A protein binding this site on a bacterial ArsR family transcriptional regulator has to cover two bulky tryptophans and an adjoining patch of small and aliphatic residues, while accommodating the polar groups around them. The binder here is a three-helix minibinder of 65 residues. All structures and binding outcomes are computed, with no experimental measurements behind them.

Target sequence: MQEIAAISKALGEENRLRAVTALQGREMCVCQLTELLGLAPSTVSKHMAVLRAAGLVESWKEGRWVHYRLANRGAPPAVRQALAWAAKWLQGSPRARQDAARLKKILRLDKEELCRRQGRCRG

Starting binder, the first lead: SLKDEAIAFLETFLSQMDANDPKFQEPRRMFEEQIERVKKIDDDEEMYKAMREFLIRFFKWFANN

At the outset, binder helices 1 and 3 flank target Trp85 and Trp89, and the end of helix 3 lies against the target's N-terminal region.

## Design 1: positions 16 and 51

Checked in silico, Q16L with M51F looks like a major downgrade. Beforehand, binder Gln16 rests on target Met1, and binder Met51 on target Trp89. The variant cannot be placed reliably on the target, so neither substitution can be singled out.

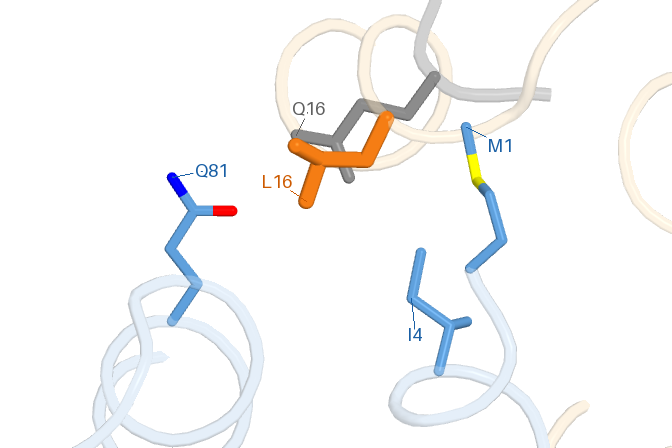
Q16L, with the old side chain gray, the new one orange, and target Met1, Ile4 and Gln81 blue. In every panel, a dashed line is a polar contact in that particular model; the text follows the consensus of the predictions, so the two can differ.

## Design 2: positions 9 and 23

What F9M and K23Y do together is boost predicted binding, and both are kept. Flexible binder Met9 retains phenylalanine's contacts with the two target tryptophans and adds target Lys88. Binder residue 23 only grazes the target either way. Binder Phe31 and Met47 now reach target Trp85 and Trp89, respectively, suggesting a closer fit around the rings.

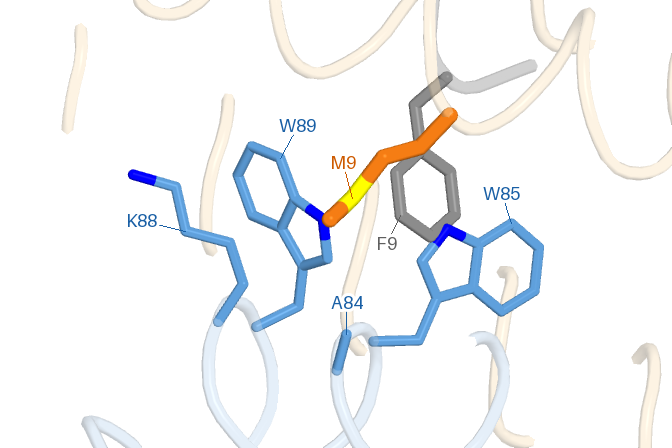
F9M beside target Trp85, Lys88 and Trp89.

## Design 3: positions 13 and 52

For F13L with R52Q, the computed effect is favorable, and this becomes the current lead. Binder Leu13 covers target Ile4 and Trp85, as phenylalanine does. Binder Gln52 keeps arginine's contacts with target Leu90 and Ser93 and adds a hydrogen bond to the backbone of target Trp89. Either substitution could be responsible.

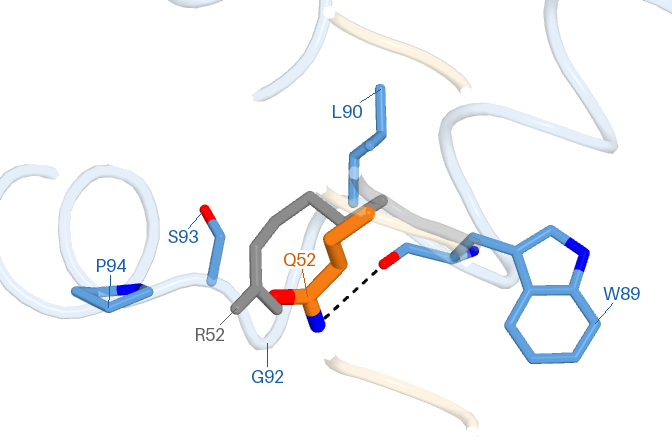
R52Q beside target Trp89, Leu90 and Ser93.

## Design 4: position 52

With Q52L, the predicted binding outlook is strongly negative. Binder Leu52 still meets target Leu90 and Ser93, but its side chain cannot hydrogen-bond. A plausible cost is covering polar target backbone with hydrocarbon that offers it no partner.

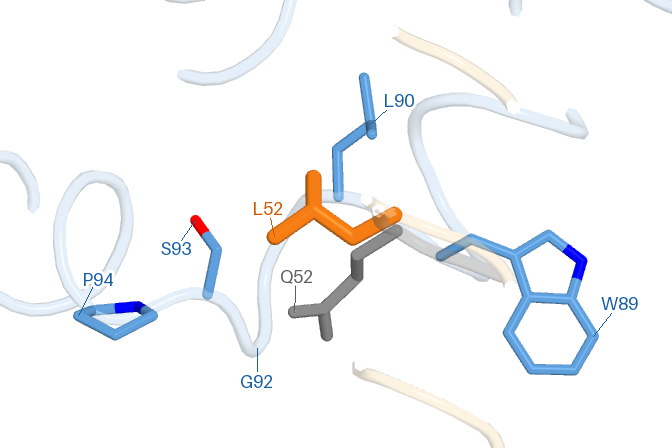
Q52L beside target Trp89, Leu90 and Ser93.

## Design 5: position 24

In silico, F24Y looks like a wash and is not kept. The binder's ring stays on target Ile4, leaves target Gln2 and hydrogen-bonds to the backbone of target Met1. A bond to a presumably mobile chain end may be worth little.

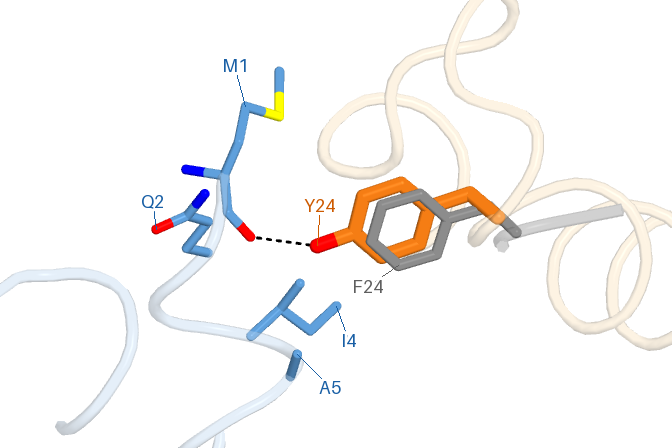
F24Y beside target Met1, Gln2 and Ile4.

## Design 6: position 31

F31A raises predicted binding sharply and joins the current lead. Binder residue 31 has no stable target contact immediately before or after, so the effect seems indirect. Binder Thr12 gains contact with target Trp85 and binder Gln16 with target Ile4, while binder Met9 leaves target Trp89 and binder Phe58 leaves target Ile4. Removing the bulky ring may let helix 1 settle differently.

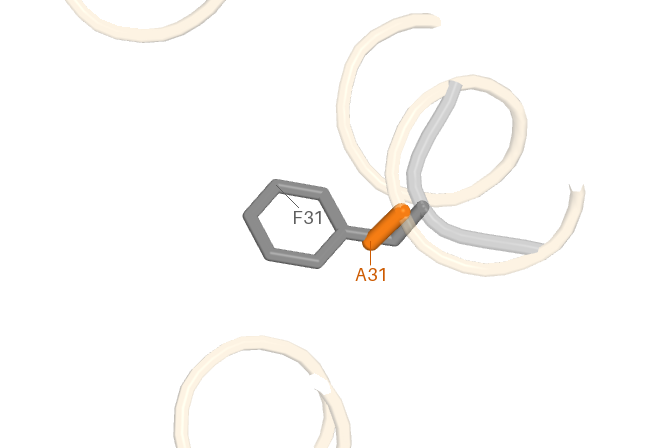
F31A, with no target residue near enough to draw.

## Design 7: positions 18 and 56

The modelled effect of D18Y with I56T is neutral, so the current lead stands. In the binder's loop, Tyr18 loses aspartate's contact with target Met1. Binder residue 56 only brushes target Leu17 in either form, suggesting little depends on it.

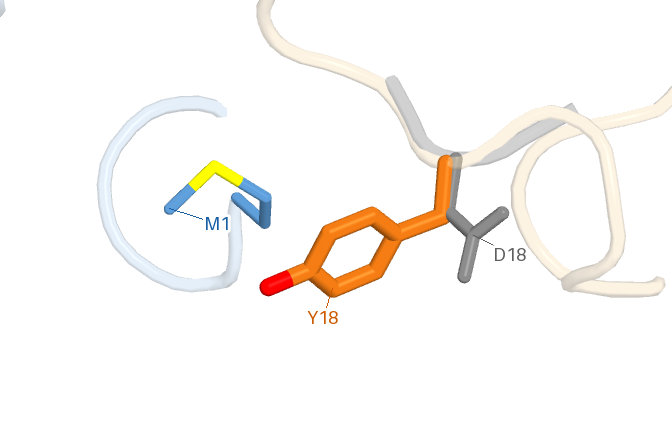
D18Y with target Met1.

## Design 8: position 18

For D18M, the predicted outlook is neutral, and it is not adopted. Binder Met18 touches target Met1 just as aspartate does, so trading charge for a hydrophobic chain brings no evident benefit here.

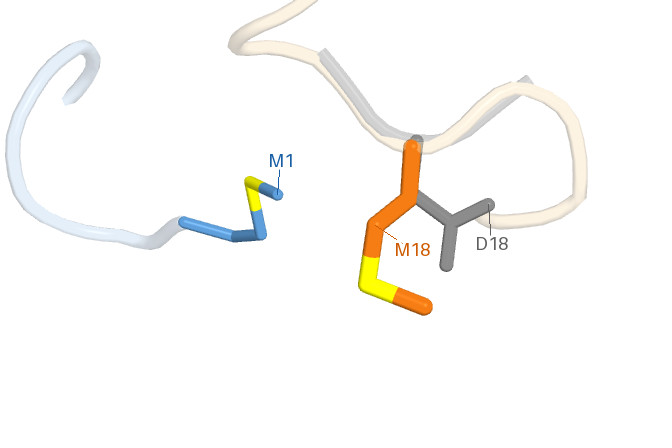
D18M with target Met1.

## Design 9: positions 24 and 48

Checked computationally, F24Y with Y48K looks level with the current lead, which stays. Binder Tyr24 keeps target Ile4 and adds target Gln2, while binder Lys48 largely gives up tyrosine's contact with target Trp89. Binder Gln52 also loses its hydrogen bond, so that bond may be dispensable.

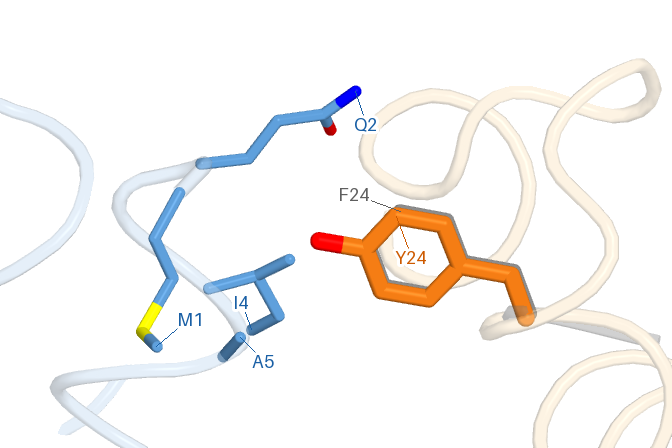
F24Y beside target Met1, Gln2 and Ile4.

## Design 10: positions 16 and 18

Q16L and D18E leave predicted binding as it is, and neither is kept. Binder Leu16 stays on target Ile4 without glutamine's hydrogen bond to target Gln81, and binder Glu18 lets go of target Met1. This tolerance casts suspicion on M51F in design 1, although the surrounding sequence differs.

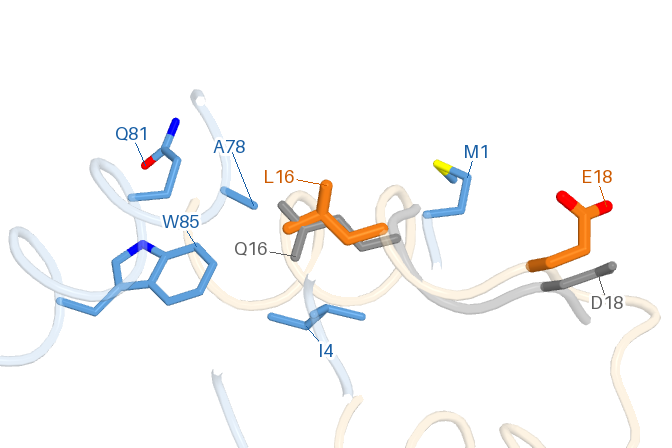
Q16L and D18E with target Met1, Ile4 and Gln81.

## Design 11: positions 6 and 48

For A6Y with Y48E, the computed effect on binding is unfavorable. Binder Tyr6 touches target Trp89, as alanine does, but binder Glu48, Met47 and Met51 all lose that ring. Added bulk may push helix 3 away, or the carboxylate may be a poor neighbor for the indole.

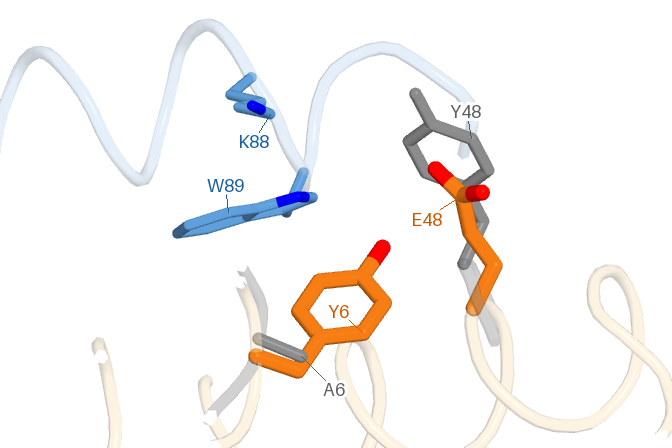
A6Y and Y48E with target Lys88 and Trp89.

## Design 12: positions 6 and 60

With A6I and K60E, the predicted outlook is negative. Binder Ile6 keeps target Trp89, binder Glu60 closes on target Gly12, and binder Tyr48 hydrogen-bonds to the backbone of target Gly92. However, binder Leu2, Thr12 and Met47 lose their tryptophan contacts, which may outweigh those additions.

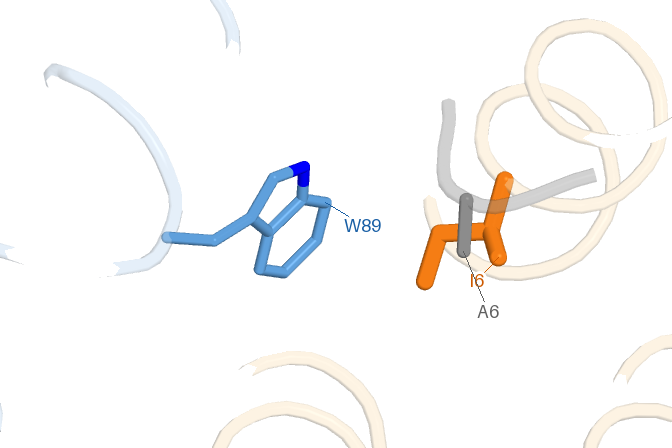
A6I beside target Trp89.

## Design 13: positions 23 and 59

Modelled together, Y23D and F59Y look like a wash, leaving the current lead in place. Binder Asp23 drops faint contacts with target Ala5 and Lys9. Binder Tyr59 sits on target Ser8, Leu11 and Leu17 like phenylalanine, consistent with their shared ring.

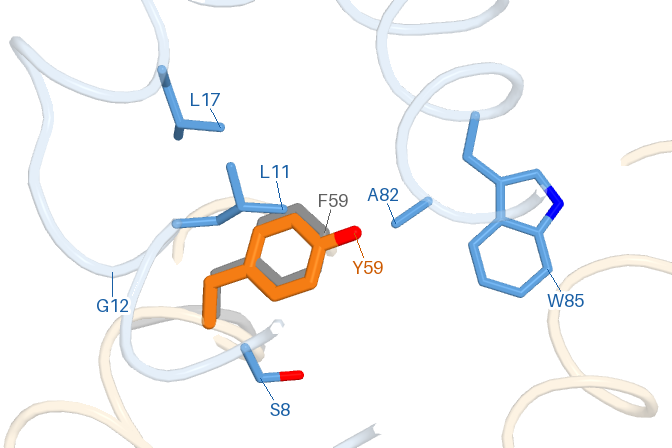
F59Y beside target Ser8, Leu11 and Leu17.

## Design 14: position 48

Y48L leaves predicted binding about the same and is set aside. Binder Leu48 takes over tyrosine's contact with target Trp89, so an aromatic ring seems unnecessary. Binder Gln52 loses its hydrogen bond, and binder Leu13 and Met47 lose target Ile4 and Trp89, respectively, without evident cost.

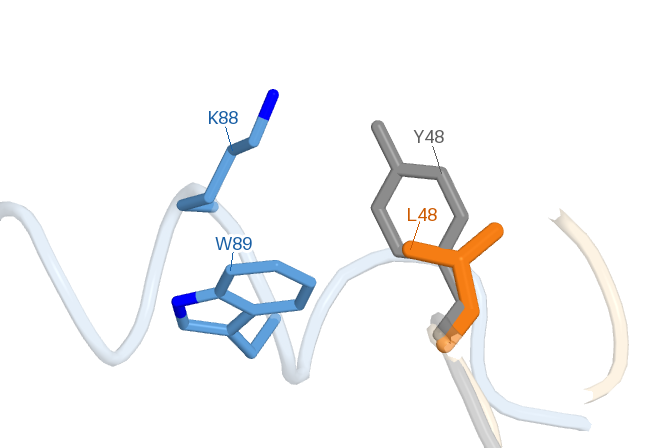
Y48L beside target Lys88 and Trp89.

## Design 15: positions 6 and 51

The computed effect of A6I with M51V is neutral, and neither is retained. Both positions still contact target Trp89, which gains binder Glu5 and loses binder Met47, while binder Gln16 loses its hydrogen bond. Isoleucine can thus fit at position 6, so design 12 may reflect K60E or that particular pairing.

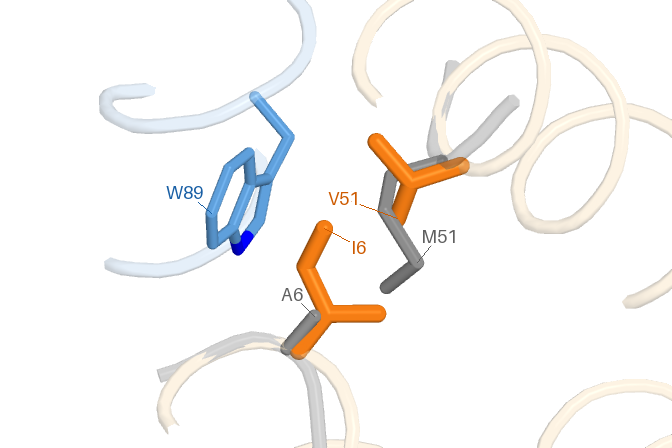
A6I and M51V beside target Trp89.

## Design 16: positions 18 and 52

For D18G with Q52R, the expected binding outlook is neutral, and the current lead holds. Binder Gly18 loses target Met1. Binder Arg52 keeps target Leu90 and Ser93 without the backbone hydrogen bond. Since leucine has those same contacts yet fares badly, polarity may matter more than the bond.

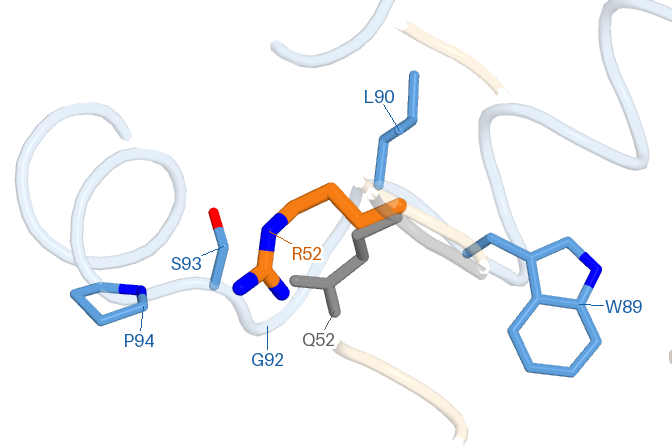
Q52R beside target Trp89, Leu90 and Ser93.

## Design 17: position 59

Checked alone in silico, F59Y makes no appreciable difference and is not kept. The binder's ring still covers target Ser8, Leu11 and Leu17, with no new bond from its hydroxyl, while binder Leu13 slips off target Ile4.

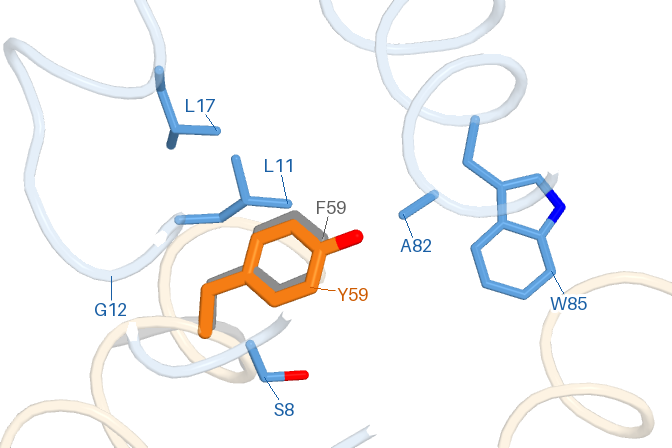
F59Y beside target Ser8, Leu11 and Leu17.

## What the predictions favor

Design 6 ranks best overall. It carries F9M, F13L, K23Y, F31A and R52Q and is predicted to bind far better than the start.

Final sequence: SLKDEAIAMLETLLSQMDANDPYFQEPRRMAEEQIERVKKIDDDEEMYKAMQEFLIRFFKWFANN

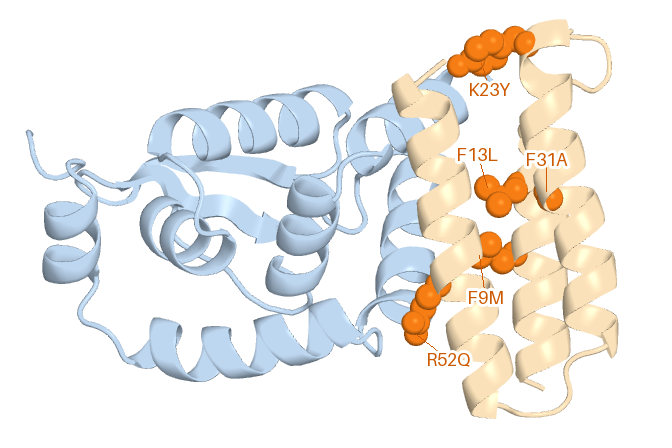
The final complex, with the target pale blue, the binder pale orange and the substituted side chains as orange spheres.

The predictions favor a mostly hydrophobic enclosure for the tryptophans. Binder Leu2, Ala6, Met47, Tyr48 and Met51 surround target Trp89; binder Met9, Thr12 and Leu13 cover target Trp85; and binder Leu55 spans both. Aromatic rings at binder positions 59 and 62 cover the target's N-terminal region, with small binder Ala63 against target Gly12.

At the margins, they favor polar glutamine or arginine at binder position 52. Binder Glu5 forms a salt bridge with target Lys88, though its worth is untested. Away from direct contact, alanine in place of binder Phe31 gives the clearest gain from a single substitution.

Binder positions 18, 23 and 24 tolerate change, as does tyrosine at 59. The clearest thing to avoid is leucine at 52. Aromatic bulk at binder positions 6 or 51 and glutamate at 48 or 60 also warrant caution, although each appears only alongside another substitution.